Target: Sporulation related domain-containing protein, from Pseudomonadota

Target sequence: MQNTPAQSLGRYLITPLTRLTDSGQYAASVSIRRGMHDRIFRLIPRFDSAANAERYALAQGQHFVLNNQLA

Starting binder sequence: GSKVLVKGLEVTIKLKNGKEVKVEIKSIKIIGKDDKYVTILADFKIEGRKIDAIIKHPADEPITVDSLIKDLAEVFIDILGPNNVVEIEYRPA

Here is the predicted structure of the unmutated complex.
Amino acid sequence: MQNTPAQSLGRYLITPLTRLTDSGQYAASVSIRRGMHDRIFRLIPRFDSAANAERYALAQGQHFVLNNQLA
Amino acid sequence: GSKVLVKGLEVTIKLKNGKEVKVEIKSIKIIGKDDKYVTILADFKIEGRKIDAIIKHPADEPITVDSLIKDLAEVFIDILGPNNVVEIEYRPA
Repeated sequence: MQNTPAQSLGRYLITPLTRLTDSGQYAASVSIRRGMHDRIFRLIPRFDSAANAERYALAQGQHFVLNNQLA
Repeated sequence: GSKVLVKGLEVTIKLKNGKEVKVEIKSIKIIGKDDKYVTILADFKIEGRKIDAIIKHPADEPITVDSLIKDLAEVFIDILGPNNVVEIEYRPA
């Protein structure tokens, strides 16, 4: 899972994380890293494919960084 | 503060390659609530890295030790990879 594409945005590294749940759908999280500190947002929507979960997680991570929603 | 749910929980995660990863749970706190969700901040360290996790728990469901353990396990699996994790052992404080 951690081998998915990460994206740099300024000082932040944004990494989408996906996981197949027991329901057969994919959960999405996004890790936002600066230095030795990671913040992981567990996202609420579920997806029918890992690719869709990944795209959503990456977009949410970009949104959090650009809109200063990291607290 | 007044919303601290857990301190001092120690977790050992066994990986498929035989490695054991130790997780130090610093704190688990409620940091917000709305009509749909309670927002939980879990603060921990894995392999020298400080990690915070933001978790949304349904507001109409109780927060229990078992629900927190489940939420944390899912975070750890996300970080380490579900294909890599064999076992998660918890030591409650």

All structures, and the effect of every mutation on binding, are computed predictions rather than measurements.

## Trial 1: D52G

The binder's Asp52 lies in a strand that pairs with the target's backbone. Its side chain touches the target's His37 and Arg39, forming a hydrogen bond with the first and a salt bridge with the second. The sequence containing D52G is predicted to bind more loosely, and the starting design remains the current lead.

Gly52 keeps only the backbone hydrogen bonds to the target's Asp38 and Ile40. The lost side-chain contacts probably matter, as may glycine's poor preference for strands.

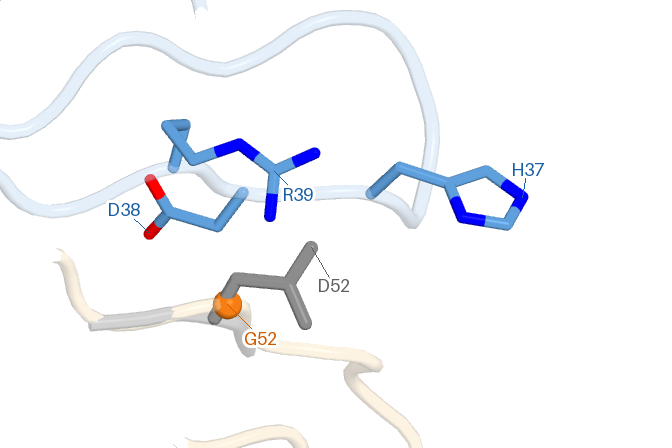
D52G beside the target's His37, Asp38 and Arg39, with the old side chain in gray, the new residue in orange and the target in blue. These views use one predicted model apiece and draw its polar contacts as dashes; the text follows the consensus of the predictions, so the two can differ.

## Trial 2: D78S

Asp78, in the binder's first helix, touches the target's Leu17, forms a salt bridge with Arg19 and hydrogen-bonds to Ser29. Engineered into the current lead, D78S greatly loosens predicted binding and is dropped.

Ser78 retains only the Leu17 contact. A short, neutral side chain is probably a poor substitute for a carboxylate beside the target's positively charged Arg19.

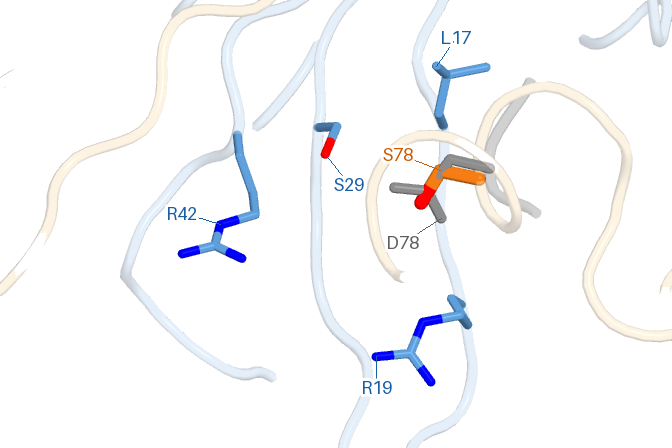
D78S with the target's Leu17, Arg19, Ser29 and Arg42.

## Trial 3: A53F

Ala53, in the binder's pairing strand, only grazes the target's Ile40. Modeled with A53F, the binder appears to bind better, and this variant becomes the current lead.

Phe53 rests against the target's Ile40 and Arg42. The binder's Lys56 gains a backbone hydrogen bond to Arg42 and its Val75 reaches Ile40, although a few contacts disappear, including the salt bridge from Asp52. The ring probably covers nonpolar surface that a methyl group leaves exposed.

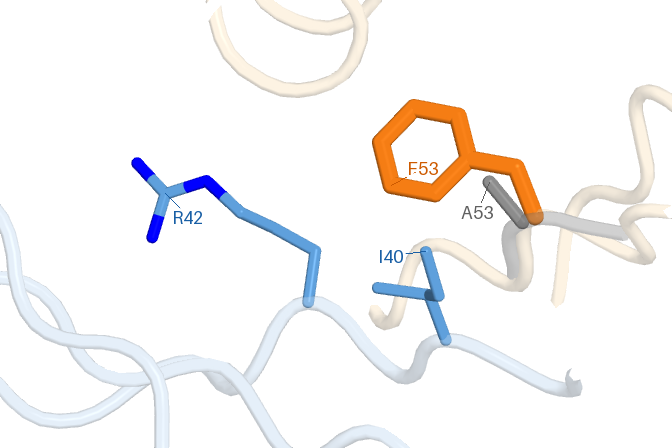
A53F with the target's Ile40 and Arg42.

## Trial 4: D52S

In the current lead, the binder's Asp52 touches the target's His37 and Arg39 and still hydrogen-bonds to His37. With D52S, predicted engagement of the target is reduced, so aspartate stays.

Ser52 preserves the hydrogen bonds and the Arg39 contact but no longer lies against His37. The binder's Lys56 also loses its backbone bond to the target. Hydrogen bonding to His37 seems insufficient by itself.

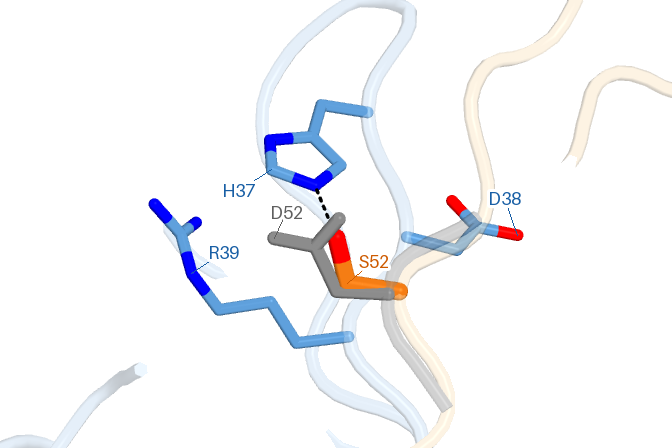
D52S with the target's His37, Asp38 and Arg39.

## Trial 5: D52Q

The next mutation replaces the binder's Asp52, next to the target's His37 and Arg39, with a longer, neutral amide. In the D52Q variant, the predicted hold on the target is much weaker, and the mutation is discarded.

The complex cannot be modeled reliably, so there are no new contacts to interpret. A longer, more flexible side chain may suit this site poorly.

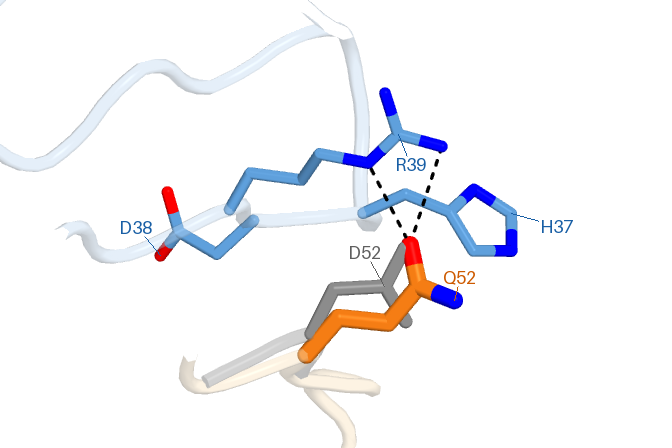
D52Q with the target's His37, Asp38 and Arg39.

## Trial 6: I54V

The binder's Ile54 touches the target's Phe41, while its backbone hydrogen-bonds to Ile40 and Arg42. The sequence containing I54V is predicted to bind far more loosely and is set aside.

Val54 keeps these interactions and also touches the target's Arg39, with which the binder's Asp52 regains a salt bridge. However, the binder's Asp52, Lys56 and Val75 each lose a contact. Removing one methyl group may disturb how the strand sits, though the local contacts do not explain so large an effect.

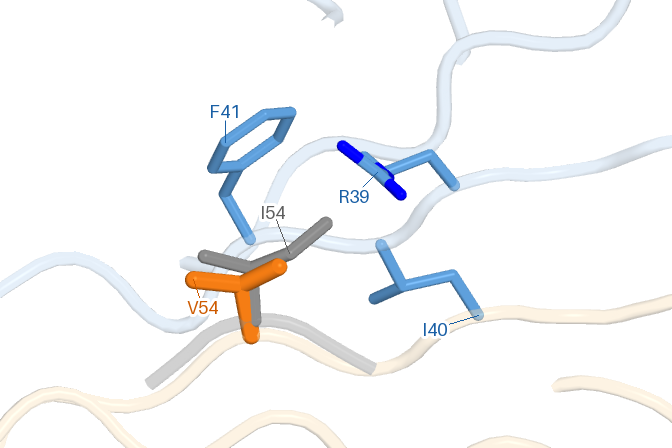
I54V with the target's Arg39, Ile40 and Phe41.

## Trial 7: I54K

Here the binder's Ile54, a branched hydrocarbon against the target's Phe41, gives way to a flexible, charged residue. Introduced into the current lead, I54K sharply loosens predicted binding, so isoleucine is kept.

Lys54 maintains the backbone pairing and the Phe41 contact, adding a hydrogen bond to the backbone of the target's Ala71. Meanwhile, the binder's Asp52 loses touch with Arg39, and Lys56 loses its bond to Arg42. Together with the valine result, this suggests a preference for isoleucine's particular size and shape.

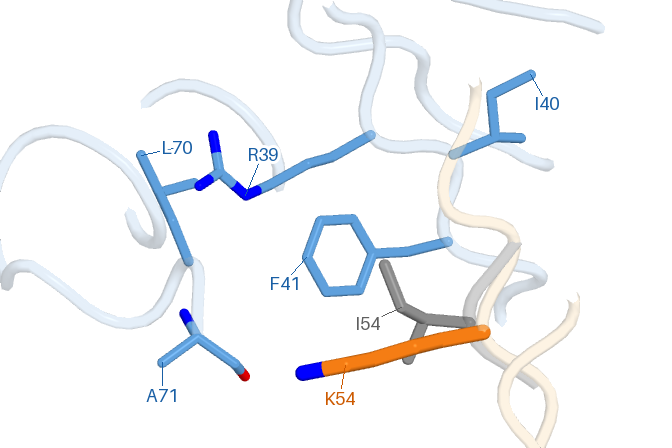
I54K with the target's Arg39, Ile40, Phe41, Leu70 and Ala71.

## Trial 8: F53E

The binder's Phe53 covers the target's Ile40 and Arg42. What is modeled in this case is F53E, and it appears to impair binding severely. The current lead stands.

No dependable binding arrangement emerges. Glutamate could in principle pair with the target's arginine, but it probably pays heavily for placing a charge against isoleucine and giving up the ring's nonpolar surface.

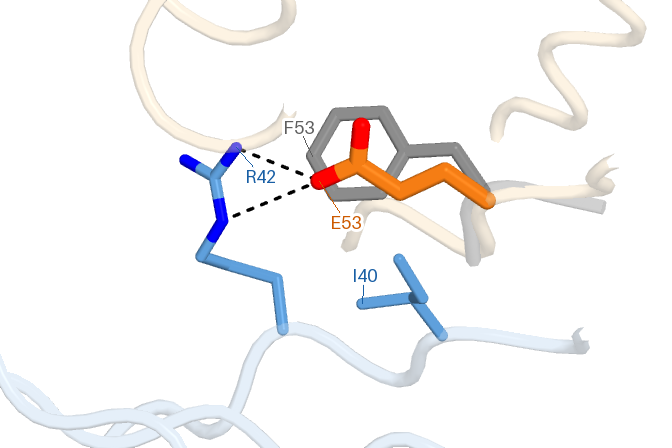
F53E with the target's Ile40 and Arg42.

## Trial 9: F53Y

This mutation adds a hydroxyl to the binder's Phe53, the ring lying against the target's Ile40 and Arg42. Predicted engagement with F53Y falls far below that of the current lead, and phenylalanine stays.

Tyr53 touches both residues and hydrogen-bonds to Arg42. That arginine, however, loses its salt bridge with the binder's Glu74 and its backbone bond with Lys56, and the binder's Val75 leaves Ile40. The hydroxyl may disrupt a network worth more than the bond it adds.

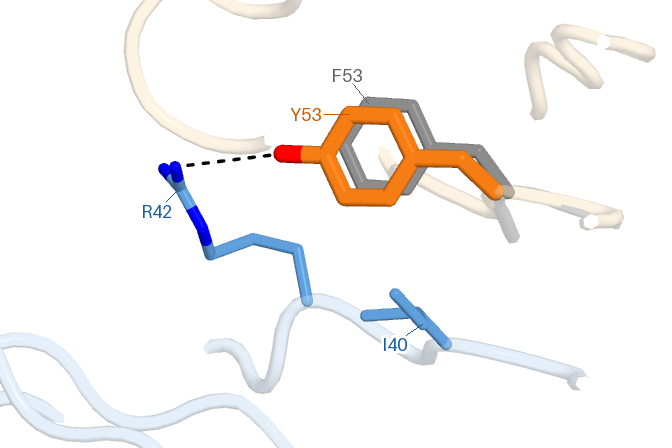
F53Y with the target's Ile40 and Arg42.

## Trial 10: R49F

Arg49, early in the binder's pairing strand, sits close to the like charge of the target's Arg33. In the R49F variant, the computed hold on the target is much weaker, and the mutation is not kept.

Phe49 removes the apparent repulsion and touches the target's Arg33 and Met36. Farther along the interface, the binder's Lys56 loses its backbone bond and Val75 its Ile40 contact. The favorable-looking local changes do not account for the result.

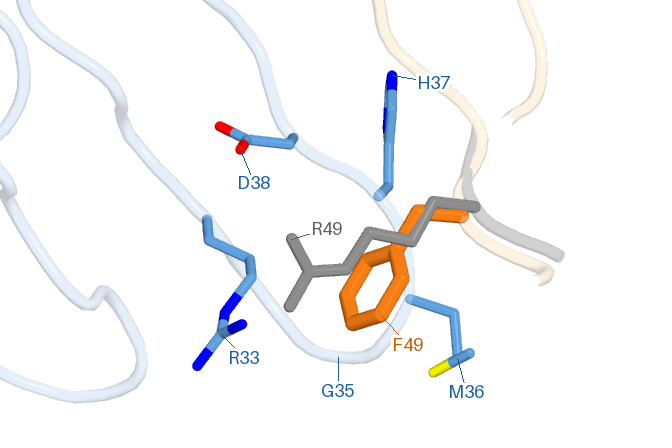
R49F with the target's Arg33, Gly35, Met36, His37 and Asp38.

## Trial 11: I79V

Ile79, in the binder's helix, rests on the target's Ile40. The sequence containing I79V is predicted to bind more tightly and becomes the current lead, carrying A53F+I79V.

Val79 only brushes Ile40. The binder's Arg49 now reaches the target's Met36 and its Asp78 regains Leu17, while its Ile51 leaves Asp38. With Phe53 already covering Ile40, a smaller neighbor may let the helix settle more comfortably.

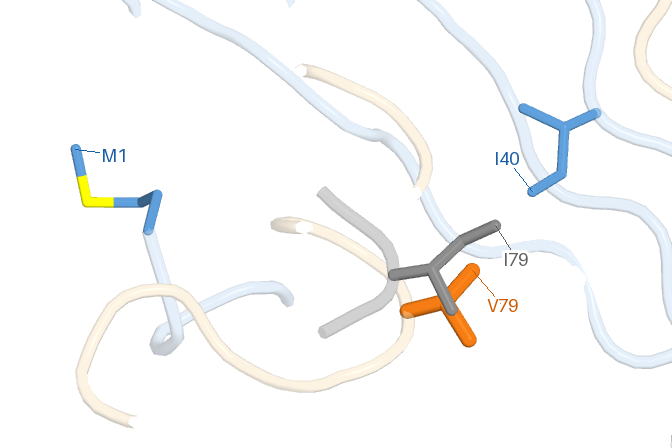
I79V with the target's Met1 and Ile40.

## Trial 12: P82Y

Pro82, in a binder loop, touches Met1 and Gln2 at the target's amino terminus. Built into the current lead, P82Y greatly loosens predicted binding and is dropped.

Tyr82 finds no consistent partner on the target. The binder's Val79 and Ile51 gain contacts, but Arg49 leaves the target's Met36 and Lys56 loses its backbone bond. Proline may serve by shaping the loop as well as through its own contacts.

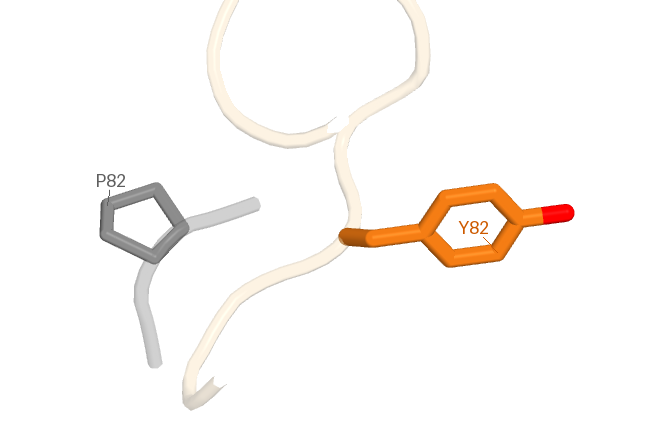
P82Y with the old binder overlaid on the new pose and no target residue near enough to draw.

## Trial 13: D52S

The binder's Asp52 still touches the target's His37 and Arg39 now that Val79 is present. Modeled in this background, D52S appears to impair binding, and the current lead is unchanged.

As before, serine keeps the hydrogen bond to His37 without lying against it, and the binder's Lys56 loses its backbone bond. The repetition suggests that serine's shortcoming does not depend on the residue at binder position 79.

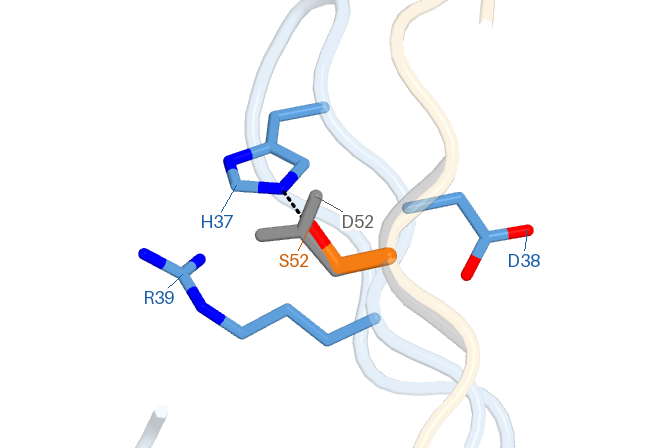
D52S in the Val79 background, with the target's His37, Asp38 and Arg39.

## Trial 14: D78K

In the current lead, the binder's Asp78 touches only the target's Leu17. Reversing its charge with D78K reduces predicted engagement, so aspartate is retained.

Lys78 also touches Leu17, and the binder's Asp71 picks up a salt bridge with the target's Arg19. Both replacements at position 78 remove a negative charge near this arginine, so the charge may help even when no direct bridge is modeled.

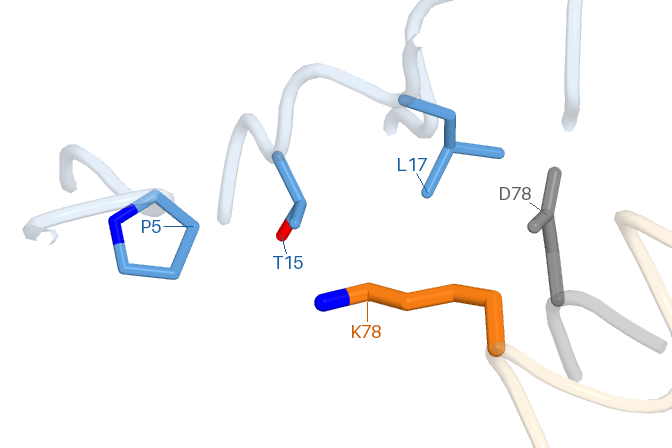
D78K with the target's Pro5, Thr15 and Leu17.

## Trial 15: Y37L

Tyr37, in the binder strand preceding the pairing strand, touches Ile44 in a target loop. In the Y37L variant, the predicted hold on the target is stronger. The current lead now carries Y37L+A53F+I79V.

Leu37 keeps the Ile44 contact. The binder's Lys56 gains the target's Leu43 and its Ile51 regains Asp38, while its Val75 leaves Ile40. A smaller, wholly nonpolar side chain probably fits Ile44 better and lets the neighboring strand draw closer.

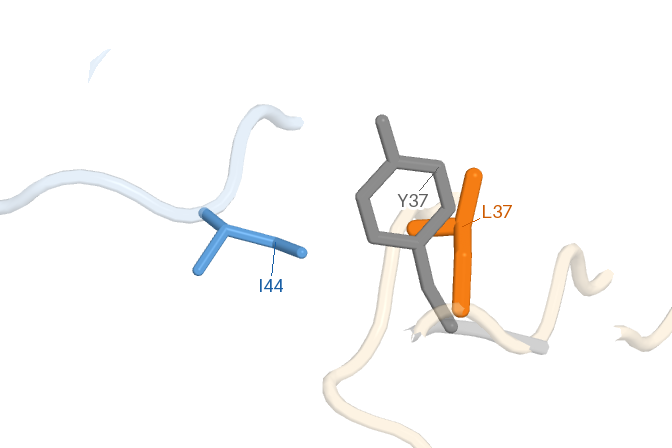
Y37L with the target's Ile44.

## Trial 16: K56P

The binder's Lys56 touches the target's Leu43 and Ile44 and forms a backbone hydrogen bond with Arg42. The sequence containing K56P is predicted to bind far more loosely and is discarded.

Pro56 touches Arg42 and Ile44, but the hydrogen bond and Leu43 contact are gone. The binder's Pro58 also leaves Ile44, and its Lys70 loses a salt bridge with the target's Asp22. Proline has no backbone amide hydrogen to donate, so it probably cuts the strand pairing short.

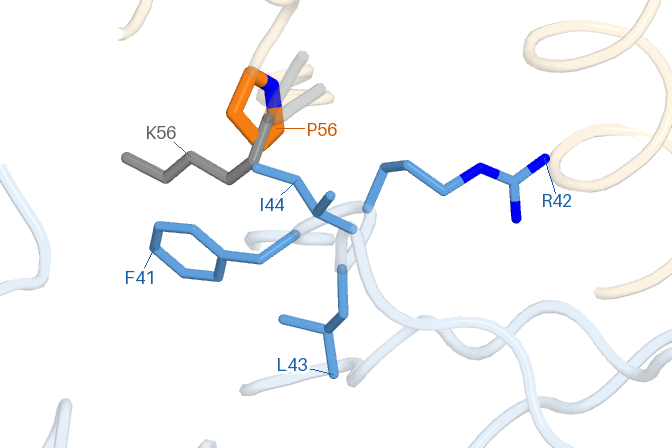
K56P with the target's Phe41, Arg42, Leu43 and Ile44.

## Trial 17: D52E

This mutation lengthens the binder's Asp52, still against the target's His37 and Arg39, by one methylene. Placed in the current lead, D52E sharply loosens predicted binding, and aspartate stays.

Glu52 preserves all of aspartate's contacts and adds a salt bridge with Arg39, while the binder's Lys56 loses the target's Leu43. These contacts do not explain the large decline. Glutamine, of the same length, fares similarly, which hints at a cost of length combined with flexibility.

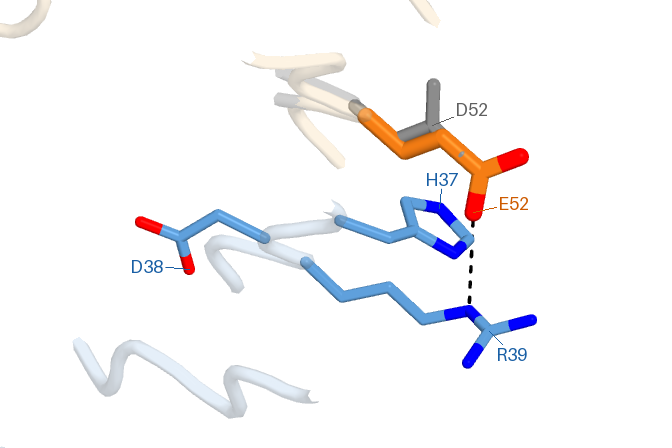
D52E with the target's His37, Asp38 and Arg39.

## Trial 18: D52W

The binder's Asp52, hydrogen-bonded to the target's His37 and touching Arg39, is exchanged for a large aromatic residue. In the model, D52W appears to leave binding about the same, so the current lead is retained.

Trp52 lies against both residues and keeps the backbone pairing, without the side-chain hydrogen bond. At the target's Asp38, the binder's Arg49 gains a contact and Ile51 loses one, and Lys56 again leaves Leu43. Negative charge is apparently dispensable here, perhaps because a broad, rigid ring compensates.

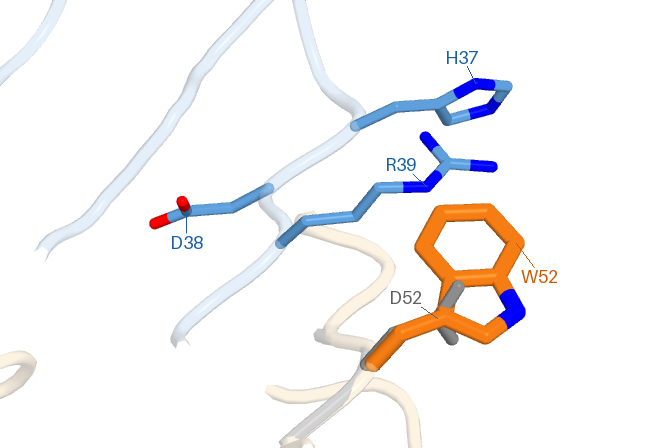
D52W with the target's His37, Asp38 and Arg39.

## What the target favors

The best design carries Y37L+A53F+I79V and is predicted to bind far better than the starting design, with a confidently modeled interface.

Final binder sequence: GSKVLVKGLEVTIKLKNGKEVKVEIKSIKIIGKDDKLVTILADFKIEGRKIDFIIKHPADEPITVDSLIKDLAEVFIDVLGPNNVVEIEYRPA

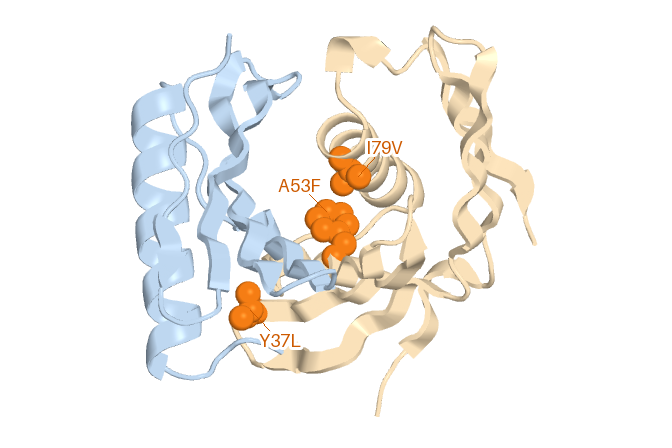
The final complex, with the target in pale blue, the binder in pale orange and the side chains that differ from the start as orange spheres.

The predictions favor a binder strand paired along the target from Met36 to Arg42, through backbone hydrogen bonds at binder positions 50, 52, 54 and 56. Along that strand, they prefer phenylalanine at 53, over the target's Ile40 and Arg42, and isoleucine at 54, against Phe41. Position 52, facing His37 and Arg39, accepts aspartate or tryptophan but fares worse with glycine or serine, and much worse with glutamine or glutamate.

Around the strand, modest nonpolar side chains are favored: leucine at binder position 37, against the target's Ile44, and valine at 79, near Ile40. The helix supplies complementary charges. In the final model, the binder's Asp71 and Glu74 pair with the target's Arg42, Asp78 with Arg19, and Lys70 with Asp22, though of these only Asp78 is tested by mutation. The binder's Arg49 is also worth keeping, and ends up bridged to the target's Asp38 despite the nearby Arg33.

The predictions argue against proline at binder position 56, a hydroxyl or negative charge at 53, valine or lysine at 54, loss of the acid at 78, phenylalanine at 49 and tyrosine in place of Pro82. An extra hydrogen bond or salt bridge is no guarantee of tighter predicted binding, since several variants gain one and still fall well behind.